# Redesigning a nanobody against an HPt domain

The target was an HPt domain-containing protein from Kiritimatiellales, possibly one domain of the full protein.

Target sequence: MSDGGNPREWIAEYIPDLEQRMNAFAVEAMEMDEELKEAFCSELALQSGELEAGLRDNDHERIRRAAHSIKGMGGTIGLPEISVLAEEIGSCVKEGREERCAELARAFIQWSRNYTGQGS

Starting nanobody, numbered sequentially along the chain: EVQLVESGGGLVQPGGSLRLSCAASGRISLLYEMGWFRQAPGQEREFVALISWYVGSTDYSDSAKGRFTISRDNAKNTVYLQMNSLKPEDTGVYFCAARDLGTGGRYYWGQGTQVTVSS

Co-folded model of the target and the binder:
């Protein structure tokens, strides 16, 4: 099942120094009840939608802000590798690397659909 | 509900400095982002700086980068914006913003604090 059970492996293919960069986002994960888990998934889906819209509209500011929010969330849900991916998306936008930005953002969007149960 | 109270605005000469504070209070469950936006008369509210609460990562607008520093005090649920080398174009109302997962991630806004950079 490719539902994103271990995103570290596929993210490492895009970001070879992933392990070193994860240290900046390795924080104590919050214990969450079912209500907070749902809120977290809803927020993740929201920011994934913001990334998708930003790509569609070529809206760099929208992409950058969504990436920043995702960066903050990854470590909170115990997935610092997602924070590294979001950091790289933000860097690509700032540096004008549009093809890489779209590649990483689409990979995140696909993973987030599986993680939140909104994929097919 | 999260309530945000800003302070530290005022009148300063070009090249001067100000430090803004914003304290979050009320029911704070999983605060994960705080920061600052600003608005000059007749303009849209624009991003200035954000900090990821648990992670500590910062993000700055191009106009703030190198001059402003955002920081936080987790124990006080307070975010700060140190503004150096202020220019007249930094004039506006500065709004504190926060996101708390306990309420589905909606932004909360403060009422704003006026910053005026003028000789």
């Amino acid at each position: 099942m490719s539902d994103g059970g271990n995103p570290r492996e596929w993210i490492a293919e895009y970001i070879p120094d992933l392990e070193q960069r994860m240290n900046a986002f390795a924080v104590e994960a919050m214990e969450m009840d079912e209500e907070l888990k749902e809120a977290f998934c809803s927020e993740l889906a929201l920011q994934s939608g913001e990334l998708e819209a930003g790509l569609r509209d070529n809206d760099h500011e929208r992409i950058r802000r969504a990436a920043h929010s995702i960066k903050g969330m990854g470590g909170t849900i115990g997935l610092p590798e997602i924070s590294v991916l979001a950091e790289e998306i933000g860097s690509c936008v700032k540096e004008g690397r549009e093809e890489r930005c779209a590649e990483l953002a689409r990979a995140f969007i696909q993973w987030s659909r599986n993680y939140t149960g909104q994929g097919s | 509900e999260v309530q945000l109270v800003e302070s530290g605005g005022g009148l300063v000469q070009p090249g001067g400095s100000l430090r803004l504070s914003c304290a979050a209070s009320g029911r704070i469950s999983l605060l994960y982002e705080m920061g600052w936006f600003r608005q000059a008369p007749g303009q849209e509210r624009e991003f200035v700086a954000l900090i990821s609460w648990y992670v500590g990562s910062t993000d700055y607008s191009d106009s703030a980068k190198g001059r402003f520093t955002i920081s936080r005090d987790n124990a006080k649920n307070t975010v700060y914006l140190q503004m150096n080398s202020l220019k007249p174009e930094d004039t506006g109302v500065y709004f504190c913003a926060a996101r708390d997962l306990g309420t589905g991630g909606r932004y909360y806004w403060g009422q704003g604090t006026q910053v005026t950079v003028s000789s």

All structures and binding effects here are a prediction model's presumably reasonable guesses, not measurements.

## Round 1: Y32L

Y32L replaced a tyrosine in the binder's CDR1 loop that hydrogen-bonded to target E43 and rested against both E43 and M73. With this mutation, the predicted association seemed to hold. Leucine lay against target F40 and E43, so nonpolar contact may have offset the missing hydrogen bond. The starting design stayed in place.

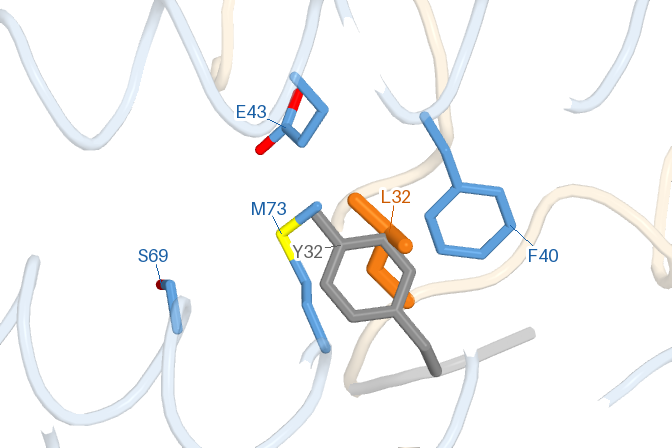
Y32L beside target F40, E43, S69 and M73, with the old side chain gray, the new one orange and target residues blue. Throughout, dashed lines are the polar contacts of just the one model drawn; the description keeps to bonds found in a majority of the models.

## Round 2: L101Y

L101Y enlarged a CDR3 leucine that sat against target F40 and E43. Were it adopted, the model suggested, the target would be held about equally tightly. Tyrosine kept both partners and added target A39 and M73, but the broader contact brought no evident benefit, and it was not kept.

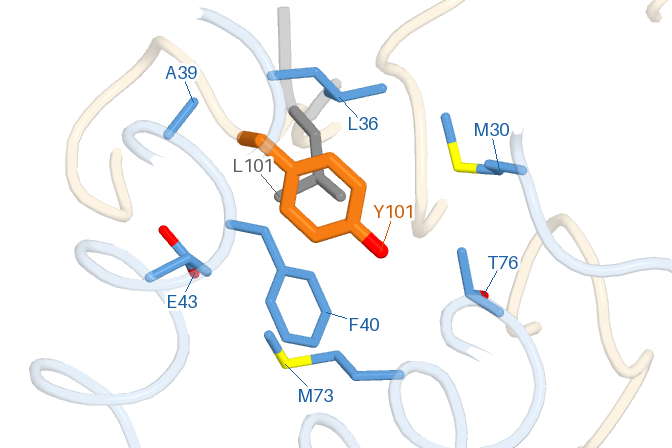
L101Y among target residues including A39, F40, E43 and M73.

## Round 3: G102N

G102N added a side chain to a CDR3 glycine with no consistent target contact. Following this mutation, the binder was predicted to bind more weakly. The variant could not be placed reliably, so contacts offered no explanation. The loop may need glycine's flexibility or small size, and glycine stayed.

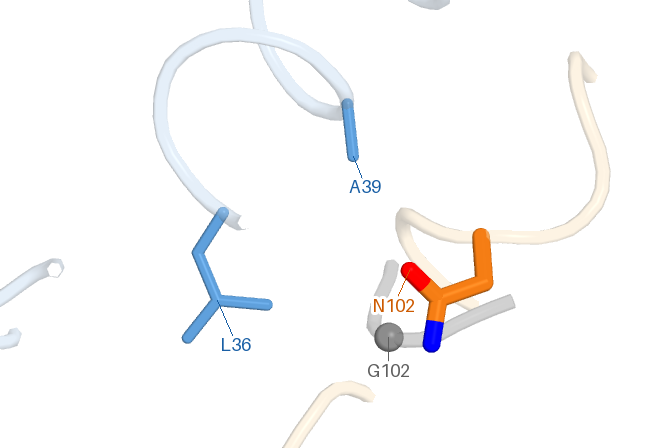
G102N laid onto the earlier design's pose, near target L36 and A39.

## Round 4: E33D

E33D shortened a CDR1 glutamate that hydrogen-bonded to target H68 and S69. Introduced into the binder, it lowered the predicted affinity. No trustworthy binding arrangement emerged, and the mutation was dropped. Aspartate carries the same charge on a chain one carbon shorter, which suggests that reach mattered.

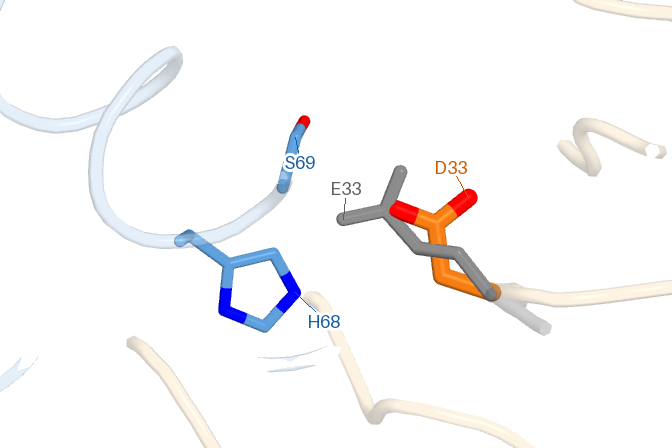
E33D with target H68 and S69.

## Round 5: D59L

D59L removed the charge from a CDR2 aspartate that formed salt bridges with target R64 and K94 and leaned on H68. The resulting interface was predicted to be far better than that of the starting design.

Leucine nestled against target R64, R65 and H68. Elsewhere, binder F47 met target E61, binder S52 hydrogen-bonded to target H68, and the backbone of binder Y60 bonded to target R64. Exposed salt bridges often gain little over contact with water, while arginine stems and histidine rings offer surfaces that a leucine can cover. That trade probably helped here, and D59L became the best design so far.

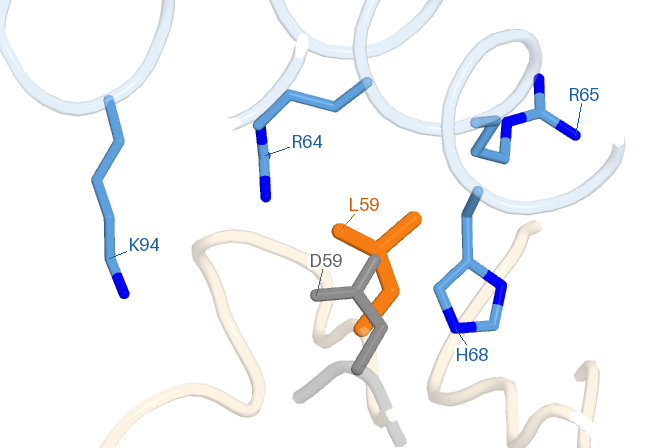
D59L with target R64, R65, H68 and K94.

## Round 6: Y54S

Y54S removed a CDR2 ring that only grazed target V27 and T76. Relative to the best design so far, predicted binding was essentially unchanged. Serine just brushed target G72 and T76, suggesting that neither side chain contributed much. The mutation was set aside.

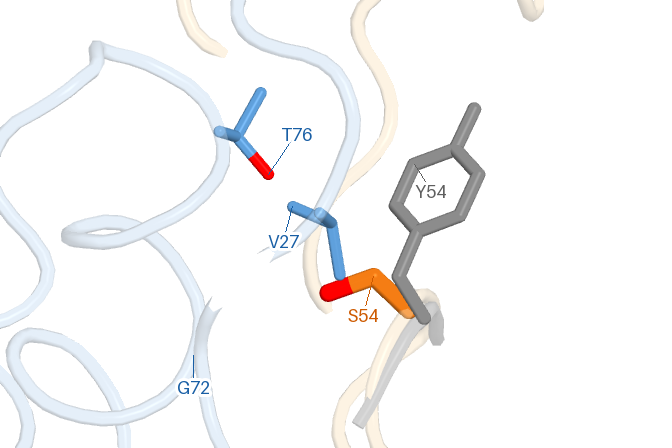
Y54S near target V27, G72 and T76.

## Round 7: S52P

S52P put proline in place of the CDR2 serine that hydrogen-bonded to target H68. With this mutation, the predicted association seemed to deteriorate sharply. The model found no dependable placement for the binder. Proline lacks the hydroxyl and restricts the backbone, so it may have distorted the loop. Serine was retained.

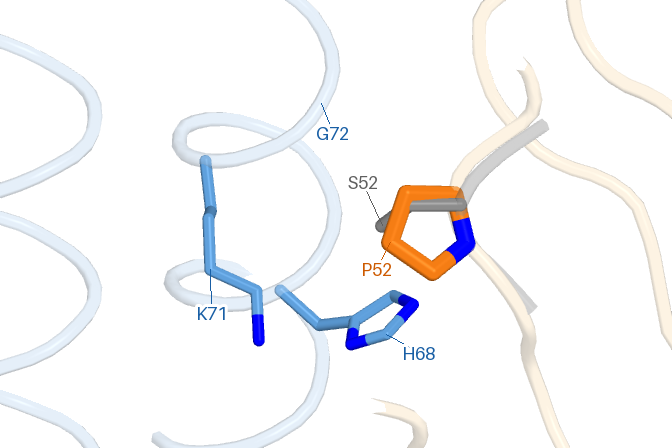
S52P with target H68, K71 and G72.

## Round 8: L101R

L101R placed a charge at the CDR3 leucine, which now lay against target M30, M73 and I77. If it were adopted, the target was expected to be held more weakly. Arginine touched target L36 and A39 instead, while hydrogen bonds from binder Y32 to target E43 and binder S52 to target H68 disappeared. A charge probably suited this greasy patch poorly, and it was rejected.

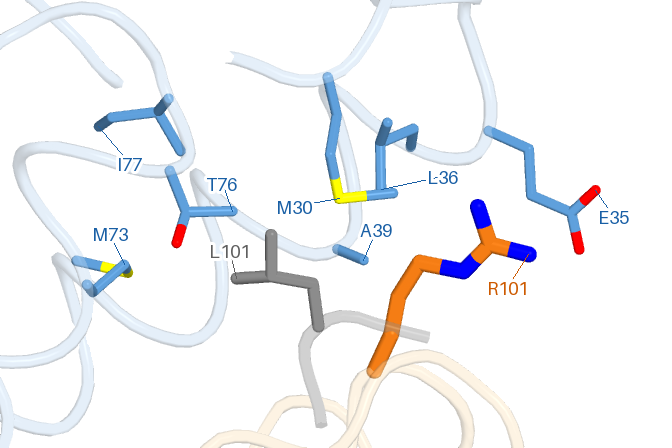
L101R among target residues including M30, L36, A39, M73 and I77.

## Round 9: L101Y

L101Y, this time on top of D59L, replaced the same leucine contacting target M30, M73 and I77. Following the swap, the binder was predicted to bind about as strongly as before. Tyrosine covered target A39, F40, E43 and M73 and hydrogen-bonded to T76. The patch apparently accepted either bulky, uncharged residue, and leucine stayed.

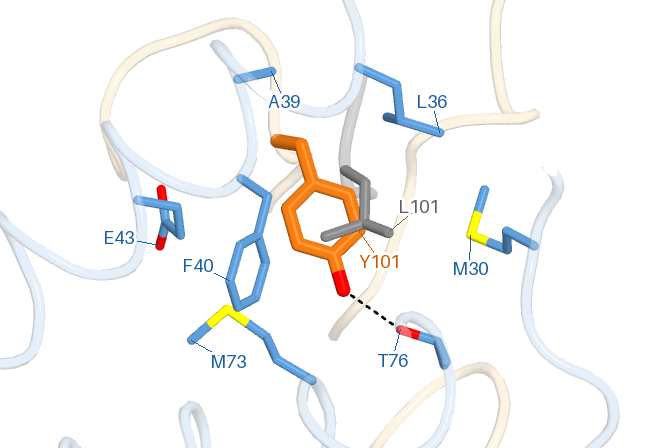
L101Y among target residues including A39, F40, E43, M73 and T76.

## Round 10: S52G

S52G stripped away the binder side chain that hydrogen-bonded to target H68. Once introduced, it compromised the predicted affinity. Glycine hardly reached that histidine, and a new bond to it from binder S57 evidently did not compensate. As with proline, the lost hydroxyl or altered loop behavior could be responsible. The mutation was discarded.

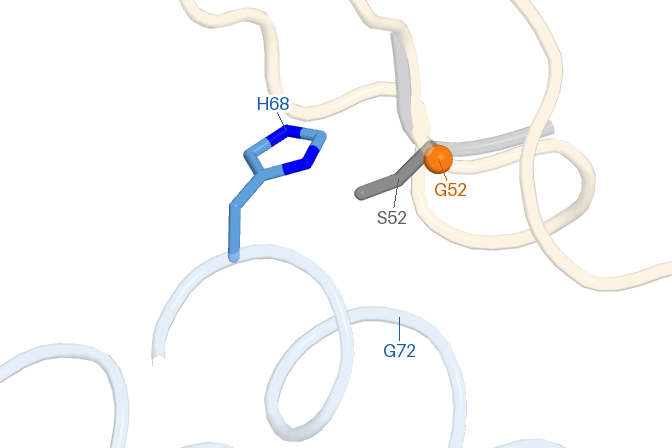
S52G with target H68 and G72.

## Round 11: G104M

G104M gave a long side chain to a CDR3 glycine that skimmed target A39 and E43. The modelled interface was likely on a par with that of the best design so far. Methionine settled against target S42, a small polar residue that presumably offered little hydrophobic reward. It was not carried forward.

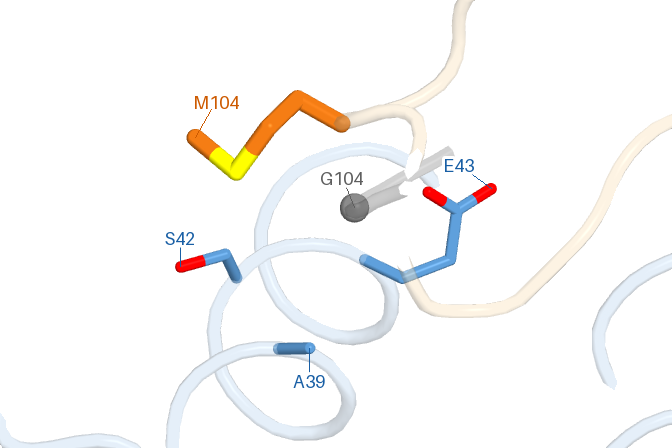
G104M with target A39, S42 and E43.

## Round 12: S52Q+R99S

S52Q+R99S changed two polar binder residues. S52 hydrogen-bonded to target H68, while R99 in CDR3 made a salt bridge with target E43 and a hydrogen bond to S69. Relative to the best design so far, predicted binding deteriorated greatly.

Glutamine bonded to both the side chain and backbone of target H68 and touched G72, but the new serine scarcely reached target E43. Losing the salt bridge is a plausible cause, although glutamine may also have strained its loop. The effects could not be separated, and neither mutation was kept.

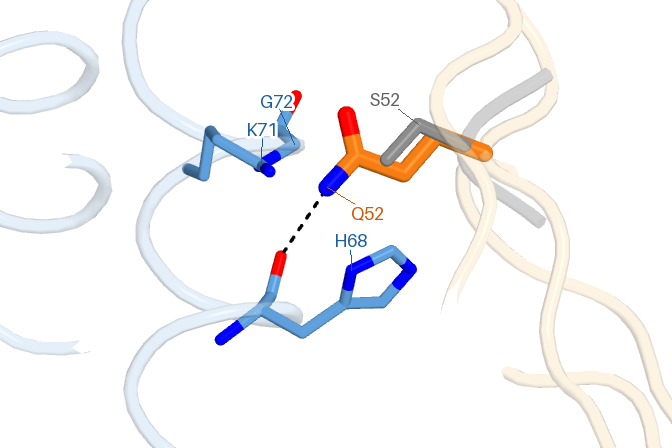
S52Q with target H68, K71 and G72.

## Round 13: S29A

S29A removed the hydroxyl from a CDR1 serine in glancing contact with target M30. With alanine there, the predicted association seemed to hold. Its contact with that methionine was equally faint, as might be expected at the rim of an interface. Serine remained.

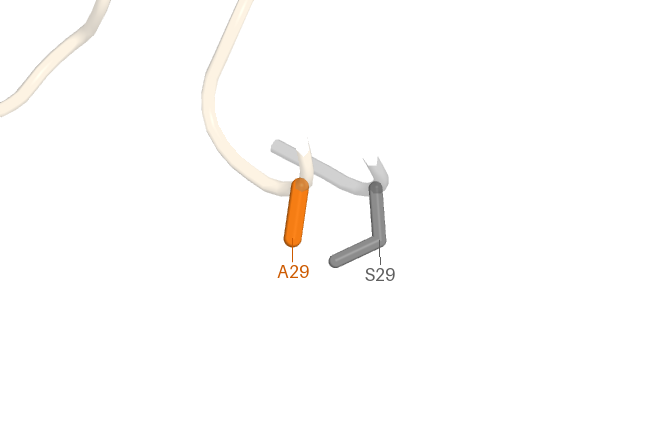
S29A, with no target residue close enough to be drawn.

## Round 14: L50Y

L50Y enlarged a CDR2 leucine that rested on target R65. Had it been adopted, the predicted grip on the target would have been far weaker. Tyrosine still touched that arginine, but binder S52 lost its hydrogen bond to target H68. The ring may have crowded its neighbors, though the contacts alone did not explain so large a drop. Leucine stayed.

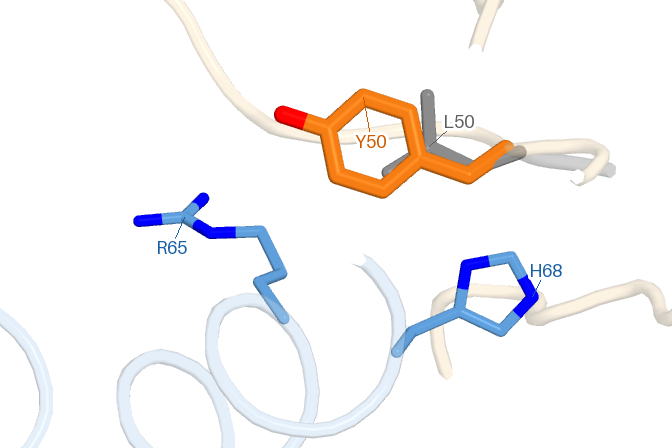
L50Y with target R65 and H68.

## Round 15: Y32L

Y32L returned, now alongside D59L, replacing a tyrosine that hydrogen-bonded to target E43 and lay against G72 and M73. Following this mutation, the binder was predicted to bind more strongly.

Leucine rested on target E43, and binder Y54, V55 and L101 gained contacts with target M30, G72 and A39, respectively. Hydrogen bonds from binder E33, S52 and the G105 backbone were lost, so none was indispensable in this setting. The smaller residue may have let the surrounding loops settle closer. Since the same mutation was neutral in round 1, its benefit apparently depended on D59L. Y32L+D59L became the best design so far.

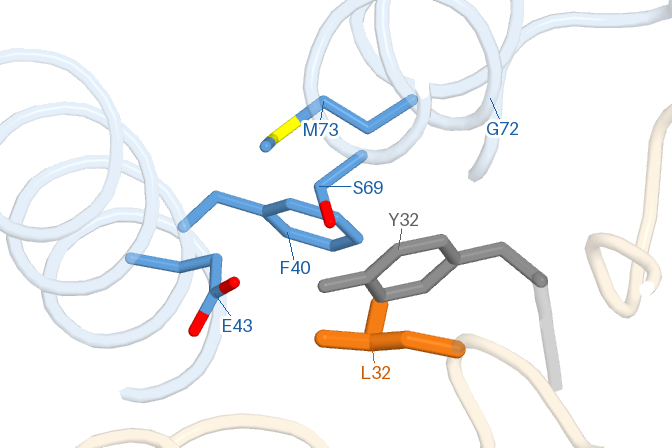
Y32L with target F40, E43, S69, G72 and M73.

## Round 16: L59V+L101G

L59V+L101G trimmed two binder leucines: L59 touched target R64, R65 and H68, and L101 touched target A39, F40 and E43. Introduced together, they severely compromised the predicted affinity. Valine no longer reached target R65, which also lost its hydrogen bond from binder Y107, and glycine merely grazed target A39. Reduced packing at either site or both could explain the result. The pair was dropped.

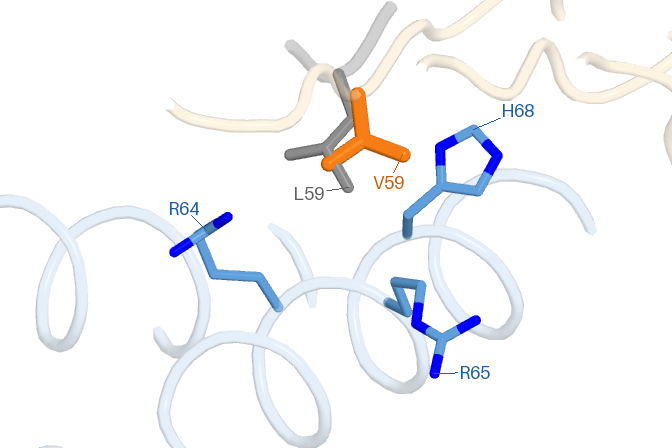
L59V with target R64, R65 and H68.

## Round 17: L59F

L59F put an aromatic ring where the binder's leucine met target R64, R65 and H68. The modelled interface was likely far worse than that of the best design so far. Phenylalanine kept those partners, but binder F37, F47 and Y60 lost their respective interactions with target R65, E61 and R64. The rigid ring probably held the nearby framework away from the target, and leucine was retained.

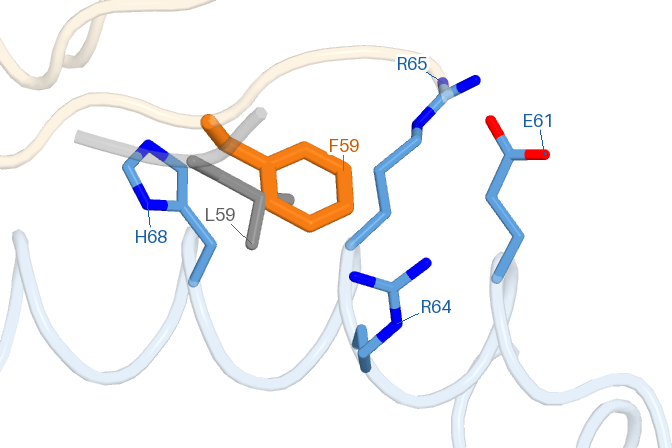
L59F with target E61, R64, R65 and H68.

## Round 18: V55D+S57N

V55D+S57N altered CDR2, where V55 sat against target F25 and G72 and S57 lightly brushed target H68 and K71. Compared with the best design so far, predicted binding deteriorated. Aspartate made only faint contact with target F25, K71 and G72, and asparagine stayed similarly peripheral. Binder Y107 also lost its bond to target R65. A charge beside phenylalanine may have been unfavorable, but neither mutation was tested alone. Both were discarded.

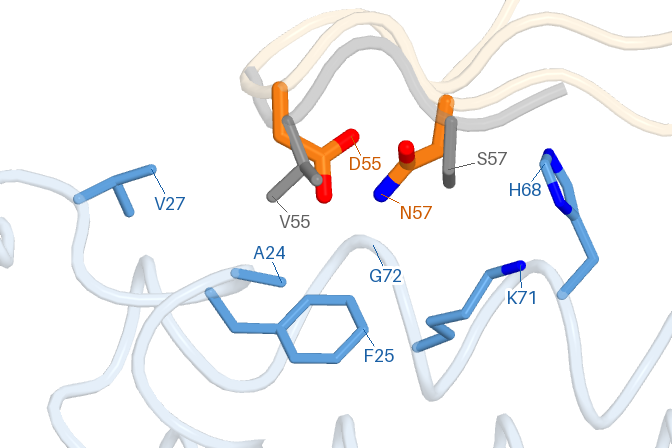
V55D+S57N among target residues including F25, H68, K71 and G72.

## Round 19: L50N+V55I

L50N+V55I changed binder L50, by now only skimming target R65 and H68, and binder V55, which touched target F25 and G72. With this pair, the predicted association seemed to improve.

Asparagine lay against target H68 and hydrogen-bonded to it, while isoleucine kept valine's partners and added target K71. Binder E33 also regained its bond to target S69. A compact amide plausibly suited the histidine, and a longer hydrophobic branch could reach the lysine's stem, but neither can take sole credit. Both were kept.

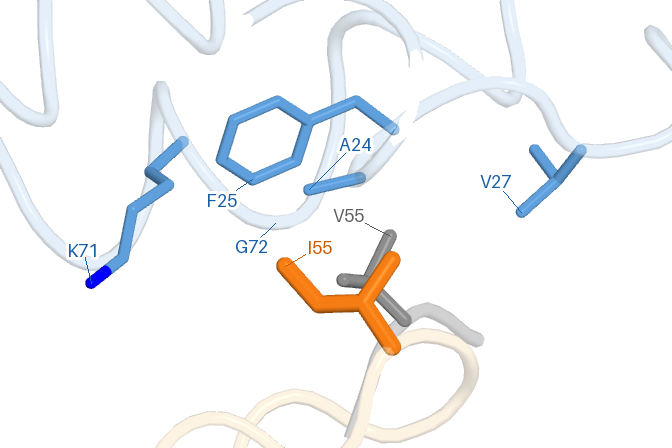
V55I with target A24, F25, V27, K71 and G72.

## The final design: Y32L+L50N+V55I+D59L

The best design overall carried these four mutations. It was predicted to bind far better than the starting nanobody, with a confidently modelled interface.

Final sequence: EVQLVESGGGLVQPGGSLRLSCAASGRISLLLEMGWFRQAPGQEREFVANISWYIGSTLYSDSAKGRFTISRDNAKNTVYLQMNSLKPEDTGVYFCAARDLGTGGRYYWGQGTQVTVSS

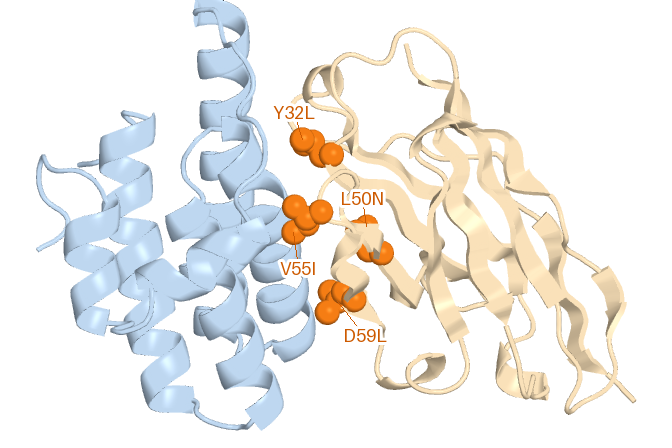
The whole final complex, with the target pale blue, the binder pale orange and side chains that differ from the start as orange spheres.

## What this target wants from a binder

The predictions most clearly favored leucine at binder position 59, against the target helix bearing R64, R65 and H68. Aspartate did far worse despite its complementary charge, as did the bulkier phenylalanine. Binder F37, F47, Y60 and Y107 supported this region, along with a salt bridge from binder D62 to target R64.

Around target H68 and S69, they favored polar side chains of suitable length: glutamate at binder 33, serine at 52 and, on evidence from a paired change, asparagine at 50. Binder R99, which bridged to target E43, also looked worth preserving, though it was never changed alone.

Elsewhere, they leaned toward hydrophobic residues. Binder 101 accepted leucine or tyrosine near target A39 and F40, binder 55 carried valine or isoleucine against target F25, and leucine at binder 32 helped once D59L was present.

The predictions argued against aspartate at binder 33, tyrosine at 50, proline or glycine at 52, arginine at 101 and asparagine at 102. Paired changes also cast doubt on shrinking 59 or 101 and on charging 55. The substitutions tried at binder 29, 54 and 104 made little difference.